# Redesigning a nanobody against a DUF4936 family protein

The target is a DUF4936 family protein from Burkholderiales: MSSVVVLVWFRADPARNEECLRSLRALAARIEARFGVRGRFGWRDEPEKNRRTWLESWEPVDAGQESDFVEALGAEAASLGFGELAPGGRFVDVFHWADAAKDAPRCA

The starting nanobody, numbered sequentially along its chain: QLQLVESGGGLVQAGGSLRLSCTASGSTGIMGWFRQGPGKEREFVAVISRKGTSTYYVDSVKGRFTISRDNAKNTLYLQMNSLKSEDTAVYYCAAYPPGRLLKYYWGKGTRVTVSS

Computed backbone of the complex, before any changes:
């Protein structure tokens, strides 16, 4: 079975931290209900820039469904106001799990 | 730069219908409609996935508005039926570019006025 993790990050105003977290939790609930994919959230602050970077991780995502998942994730986030909460955009990175090599055909 | 041009706004009586269009200058990912009523912040109305397989609506328009898209023409539509005075707003088209940046590009808006 081939699966990926979808990572998303965005920059946001620290004054809106509670709103961001509420919206991320709502997003996670919708995504888990629809896809069975678990969302986890983290953050890193840059105090000298008065800026927070939020991280989302979404796994496991079936590699054959990664494109549809990313589209659905974006649409769900849009409906929750992330256009305002993340005005610089939300950046998506997709990683394959390193243990995918264990699924290679055995030649014996 | 992705450019978006809305059209189809106008004056309509309550209970009437109106169809908005938005033409993009090139291929897009997710597209949607937002609106800003008098004295209000811009709010989400509807969004549609690139393939058209997923749609989402704000509760106040469910059953009355239908979002659709024609990717061959790079065009987004909003069919608005059973219009109410609270639907009066400037309607904005929004789109993500193709790829992995989920940031809206915005149109200039088209005004919809619903009179009693």
């Amino acid at each position: 079975m081939s699966s990926v993790v979808v990572l998303v990050w965005f920059r946001a105003d620290p004054a809106r931290n509670e709103e961001c977290l509420r919206s991320l939790r709502a997003l996670a609930a919708r995504i888990e209900a629809r896809f069975g994919v678990r969302g986890r959230f983290g953050w890193r602050d840059e105090p000298e820039k008065n800026r927070r970077t939020w991280l989302e991780s979404w796994e496991p995502v079936d590699a054959g469904q990664e494109s549809d998942f990313v589209e659905a994730l974006g649409a769900e986030a849009a409906s929750l106001g992330f256009g305002e909460l993340a005005p610089g955009g939300r950046f998506v990175d997709v990683f394959h799990w390193a243990d995918a090599a264990k699924d290679a055909p055995r030649c014996a | 730069q992705l450019q978006l041009v809305e059209s189809g706004g106008g004056l309509v009586q309550a209970g009437g219908s109106l169809r908005l269009s938005c033409t993009a200058s090139g291929s897009t990912g997710i597209m949607g409609w937002f609106r800003q009523g008098p004295g209000k912040e811009r709010e989400f109305v509807a969004v549609i996935s690139r393939k058209g397989t997923s749609t989402y609506y704000v509760d106040s328009v469910k059953g009355r508005f239908t979002i659709s898209r024609d990717n061959a023409k790079n065009t987004l539509y909003l069919q608005m039926n059973s219009l109410k005075s609270e639907d009066t707003a400037v309607y904005y088209c929004a789109a993500y570019p193709p790829g992995r940046l989920l940031k809206y590009y915005w149109g200039k808006g088209t005004r919809v006025t619903v009179s009693s």

Every structure and effect on binding here comes from a computer prediction, not a measurement.

## 1. p.Ile30Val + p.Leu102Ile

Should this variant take priority? Yes, predicted binding rises, and it becomes the parent sequence. The starting nanobody has no reliable placement on the target. Now binder Val30 rests against target Ala75, while binder Ile102 touches target Val92 and hydrogen-bonds, backbone to backbone, with target Arg90. Both changes keep hydrophobic side chains, so shape may explain the gain.

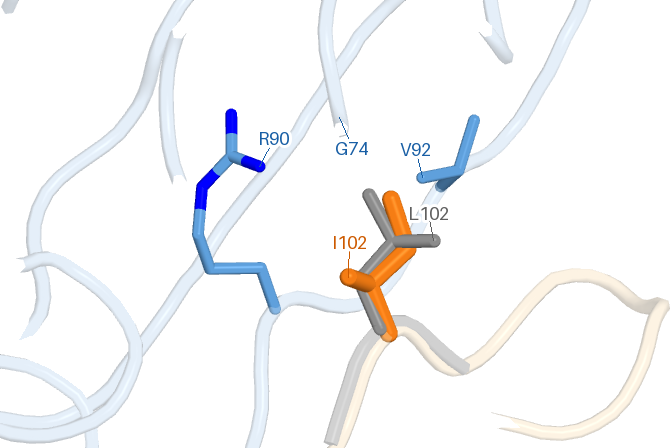
The p.Leu102Ile change, old side chain gray and new orange, with target Gly74, Arg90 and Val92 in blue. These views use one predicted model apiece and draw its polar contacts as dashes; only those that persist from model to model count as bonds in the text.

## 2. p.Tyr96Phe + p.Arg100Tyr

How does binding shift with these changes? It is predicted to drop sharply. In the parent, Tyr96 grazes target Glu71 and Gly74, while Arg100 forms a salt bridge with target Glu66 and a backbone hydrogen bond with target Val92. The variant gives up that positive charge, but it cannot be placed reliably, leaving the cause open.

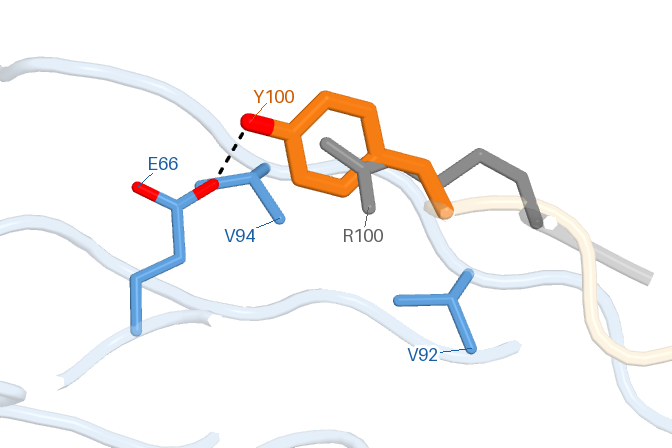
The p.Arg100Tyr change beside target Glu66, Val92 and Val94.

## 3. p.Ser54Arg + p.Tyr56Leu

True or false: this variant is predicted to bind less tightly than the parent? False; they are roughly equal, and the parent stays. Binder Ser54 and Tyr56 both hydrogen-bond to target Arg34, and Tyr56 also bonds to target Glu76. Those bonds disappear. The new Arg54 sits near the like-charged Arg34 but touches target Phe35, and Leu56 still meets Glu76, so packing may offset the losses.

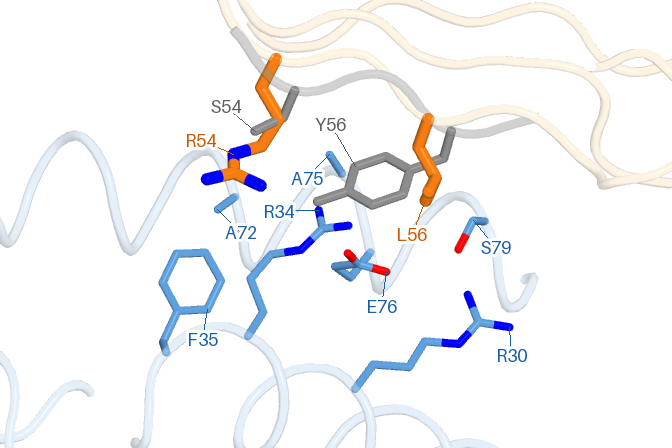
The p.Ser54Arg + p.Tyr56Leu changes near target Arg34, Phe35 and Glu76.

## 4. p.Arg50Lys + p.Arg100Lys

Would this variant be preferred over the parent? No, the parent is expected to bind better. Its Arg50 lies against target Glu71 and makes a backbone hydrogen bond to it, while its Arg100 pairs with target Glu66. Lysine keeps both charges, yet no dependable complex emerges, suggesting that charge alone is not enough.

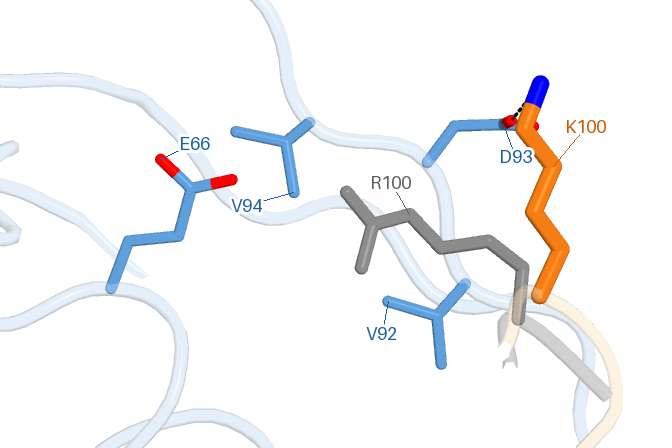
The p.Arg100Lys change beside target Glu66, Val92 and Val94.

## 5. p.Arg50Glu + p.Ile102Thr

Would ordering this variant give a better binder? No, the prediction is a much worse one, with no settled placement. Binder Glu50 may repel target Glu71, which the arginine used to touch. Binder Thr102 also puts a smaller, polar group where isoleucine met hydrophobic target Val92.

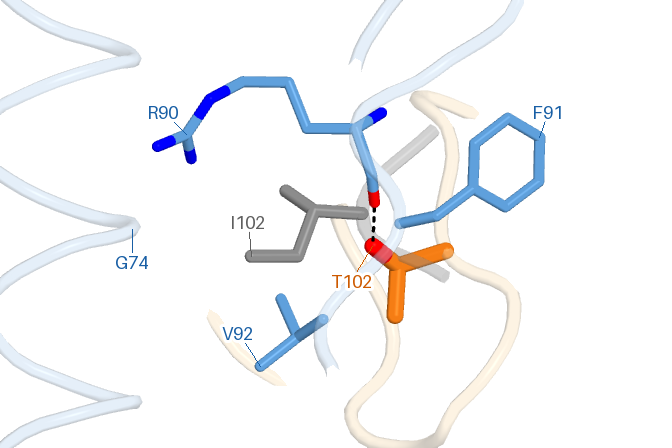
The p.Ile102Thr change near target Arg90, Phe91 and Val92.

## 6. p.Tyr56Phe + p.Arg100Tyr

Does this variant gain or lose affinity? It loses a great deal of predicted affinity. Binder Phe56 lacks the hydroxyl for bonding to target Arg34 and Glu76, and binder Tyr100 cannot form a salt bridge with target Glu66. Without a trustworthy structure, neither change can be singled out.

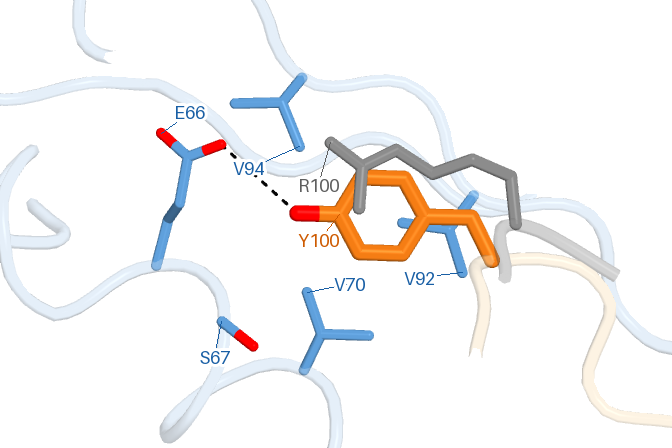
The p.Arg100Tyr change among target Glu66, Val70 and Val92.

## 7. p.Tyr56Lys + p.Tyr96Asp

Is this variant one to prioritize? No, computed binding falls steeply, and the placement becomes uncertain. The binder loses the ring that lies on target Ala75 and Glu76. Its Lys56 might also repel target Arg34, and its Asp96 target Glu71.

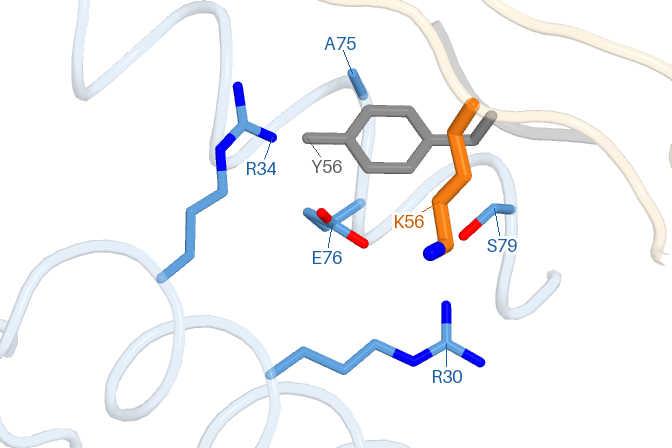
The p.Tyr56Lys change near target Arg34, Ala75 and Glu76.

## 8. p.Val47Met + p.Tyr56Phe + p.Lys103His + p.Tyr104Glu

Which way, if any, does binding move here? Modelled binding moves far downward, and no clear complex forms. In the parent, Val47 touches target Ala75, Lys103 lies along target Gly88 and Gly89, and Tyr104 covers target Ala78 and Gly83 while bonding to the backbone of target Gly74. All these side chains change as binder Tyr56 loses its hydroxyl, so the effects cannot be separated.

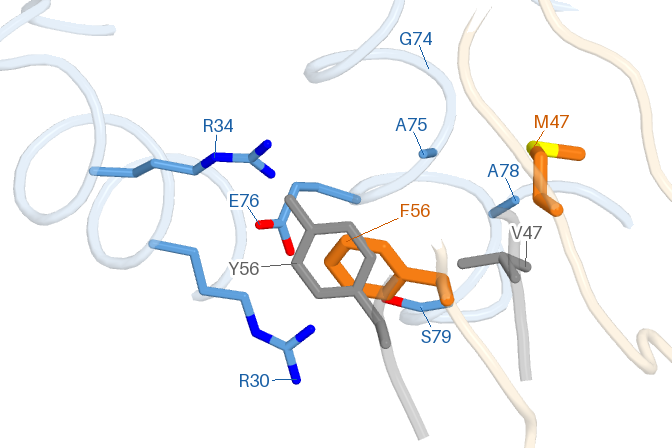
The p.Val47Met + p.Tyr56Phe changes near target Arg34, Ala75 and Glu76.

## 9. p.Tyr56His + p.Tyr96Leu

True or false: predicted binding is weaker than the parent's? True, by a wide margin. Histidine may be too short to reproduce binder Tyr56's bonds to target Arg34 and Glu76, and binder Leu96 removes a ring near target Gly74. The variant's position is too uncertain to check either idea.

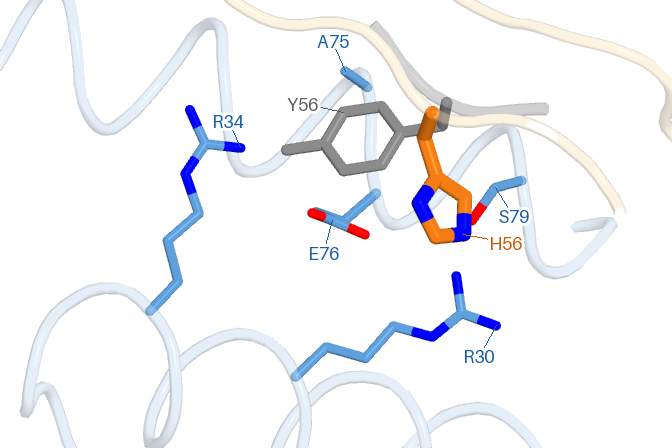
The p.Tyr56His change beside target Arg34, Ala75 and Glu76.

## 10. p.Arg50Ile + p.Tyr104Arg

Is this variant preferable for engaging the target? No, the parent is predicted to bind far better, and the variant finds no convincing fit. Binder Ile50 removes a positive charge beside target Glu71. Binder Arg104 adds one where tyrosine covered target Ala78 and Gly83, a patch that probably suits an uncharged ring.

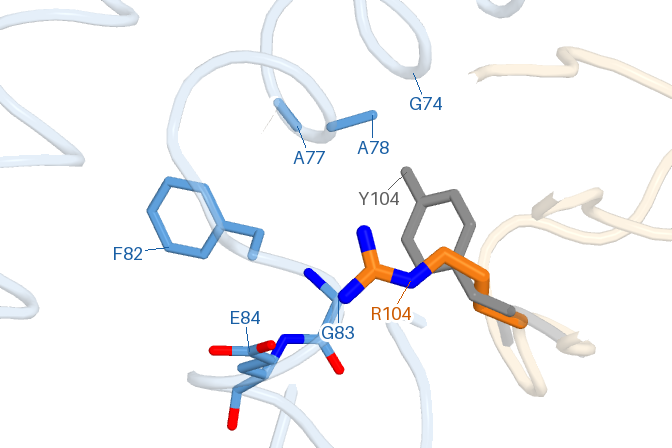
The p.Tyr104Arg change, laid onto the parent's pose, near target Gly74, Ala78 and Gly83.

## 11. p.Tyr56Lys + p.Arg100Glu

Would making this variant yield a better binder? No, a far poorer one is expected, with no reliable structure. The binder's charge opposite target Glu66 is reversed, plausibly turning attraction into repulsion. Binder Lys56 again replaces a ring with a positive charge near target Arg34.

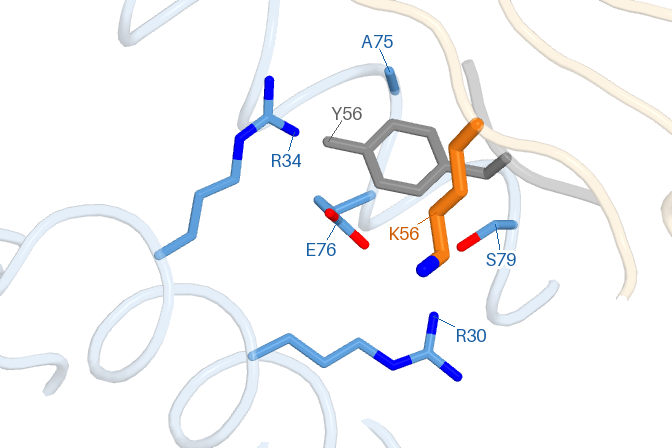
The p.Tyr56Lys change beside target Arg34, Glu76 and Ser79.

## 12. p.Ser49Thr + p.Arg100Tyr

Is affinity gained or lost with this pair? Predicted affinity is gained, and this becomes the parent sequence. Binder Thr49, with its extra methyl group, settles against target Glu71, which serine only brushed. Binder Tyr100 trades the salt bridge with target Glu66 for a hydrogen bond, keeps the backbone bond and packing with target Val92, and reaches target Val70 and Val94.

A ring seems well suited to these valines. Yet the same tyrosine fares badly in variants 2 and 6, so the accompanying change appears to matter.

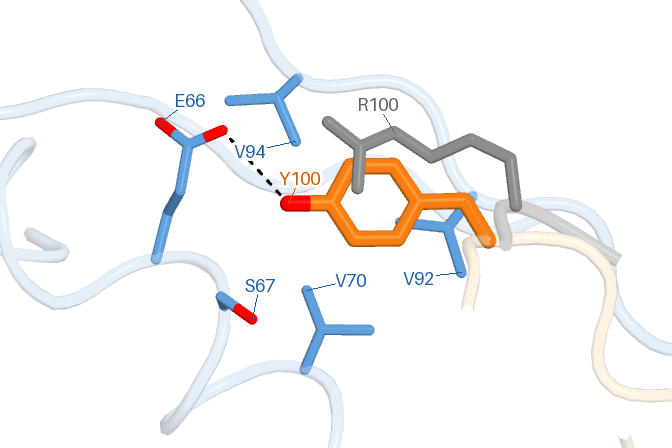
The p.Arg100Tyr change among target Glu66, Val70, Val92 and Val94.

## 13. p.Leu101Tyr + p.Ile102Leu

True or false: these changes loosen modelled binding? False; it is about the same, and the parent is kept. Binder Tyr101 retains contact with target Phe91 and adds a hydrogen bond to the backbone of target Gly88. Binder Leu102 meets target Arg90 and Val92 as isoleucine does, and binder Tyr96 now rests on target Gly74. Extra contacts need not improve a prediction.

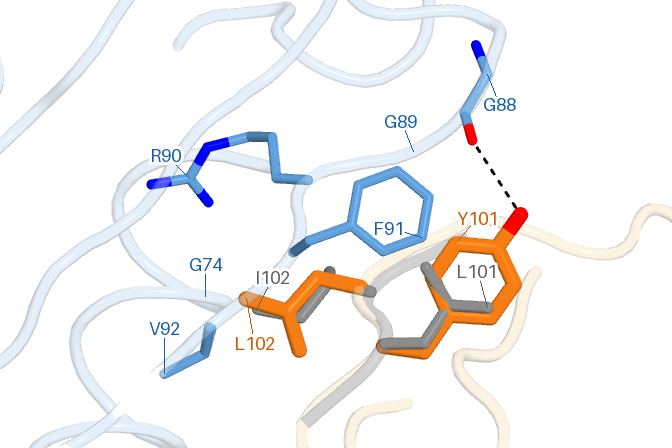
The p.Leu101Tyr + p.Ile102Leu changes near target Gly88, Arg90, Phe91 and Val92.

## 14. p.Ile102Val + p.Lys103Asn

Should this variant move up the queue? No, predicted binding falls heavily, and the fit becomes unreliable. Shortening both binder side chains may weaken the packing of position 102 against target Arg90 and Val92, and of position 103 against target Gly88 and Gly89.

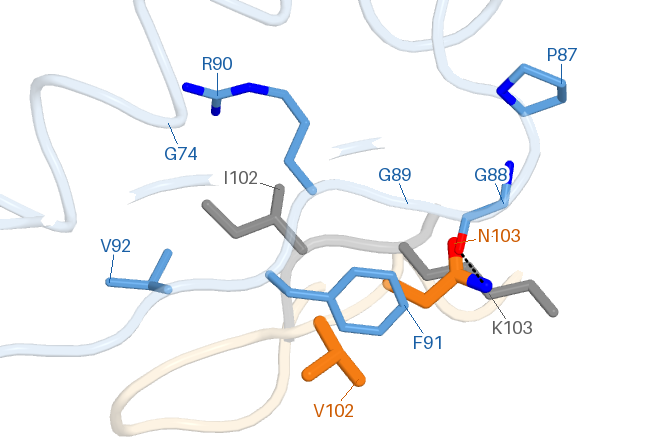
The p.Ile102Val + p.Lys103Asn changes along target Gly88, Gly89, Arg90 and Val92.

## 15. p.Val47Met + p.Tyr100Arg + p.Ile102Asp + p.Tyr104His

How does binding respond to this set? Computed binding shifts downward, and the nanobody changes position. Its Met47 reaches target Ala78 as well as Ala75, but its Arg100 and His104 hold no consistent contacts. Binder Asp102 keeps the backbone bond to target Arg90 while leaving target Val92 for Gly89 and Phe91.

Elsewhere, target Glu84 loses its salt bridge with binder Arg42 and faces the like-charged binder Glu41. Losing hydrophobic side chains from the binder loop may underlie the move.

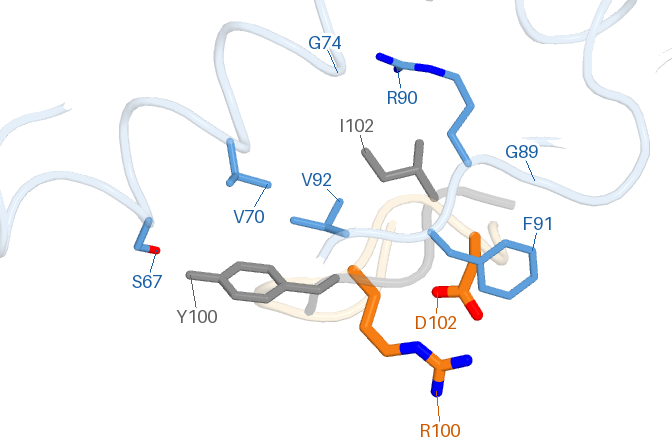
The p.Tyr100Arg + p.Ile102Asp changes near target Val70, Arg90, Phe91 and Val92.

## 16. p.Ser54Asp + p.Tyr96Phe + p.Ile102Leu + p.Tyr104Phe

Would this variant be chosen over the parent? Yes, it is predicted to bind far better, and its changes are kept. Binder Asp54 turns a hydrogen bond with target Arg34 into a salt bridge. Binder Phe96 sits against target Gly74, which tyrosine only skimmed, and binder Phe104 still covers target Ala78 and Gly83. Binder Leu102 preserves isoleucine's contacts, while binder Tyr100 adds target Ser67. Charge pairing and closer packing may both help, though no change is tested alone.

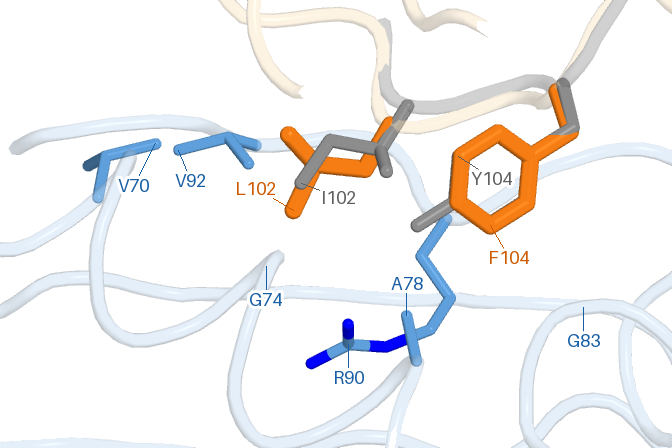
The p.Ile102Leu + p.Tyr104Phe changes near target Ala78, Gly83, Arg90 and Val92.

## What this target wants from a binder

Variant 16 is the best overall, with far better predicted binding than the start and a confidently modelled interface. It carries p.Ile30Val + p.Ser49Thr + p.Ser54Asp + p.Tyr96Phe + p.Arg100Tyr + p.Tyr104Phe, with position 102 back to leucine.

Its sequence: QLQLVESGGGLVQAGGSLRLSCTASGSTGVMGWFRQGPGKEREFVAVITRKGTDTYYVDSVKGRFTISRDNAKNTLYLQMNSLKSEDTAVYYCAAFPPGYLLKFYWGKGTRVTVSS

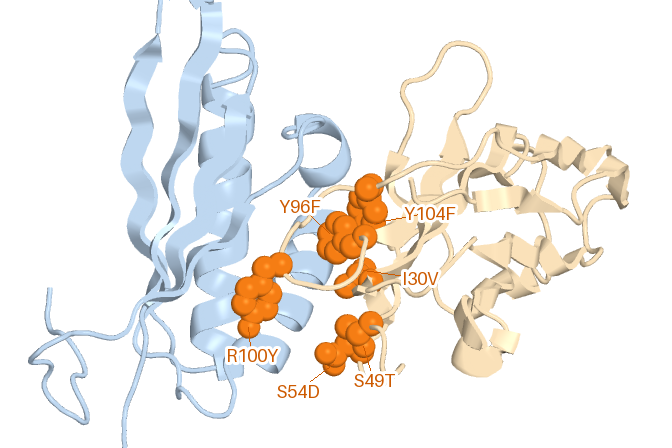
The final complex, target pale blue and binder pale orange, with side chains that differ from the start as orange spheres.

The predictions favor a binder loop whose backbone pairs with target Arg90 and Val92. It carries Tyr100 over the target's valines, favored when accompanied by binder Thr49, and leucine or isoleucine at 102. Against the target's helical Gly74, Ala75 and Ala78, they favor hydrophobic binder residues: valines at 30 and 47, and rings at 96 and 104.

Around this core, binder Asp54, Lys51 and Arg42 complement the charges of target Arg34, Asp68 and Glu84, respectively. Binder Arg50, Tyr56 and Lys103 are sensible to keep, although Leu56 is tolerated alongside Arg54.

The predictions disfavor combinations that put acids at binder positions 50 or 100, charges at 56, 96 or 104, or smaller or polar residues at 102. Because every change comes with others, these preferences may depend on the surrounding sequence.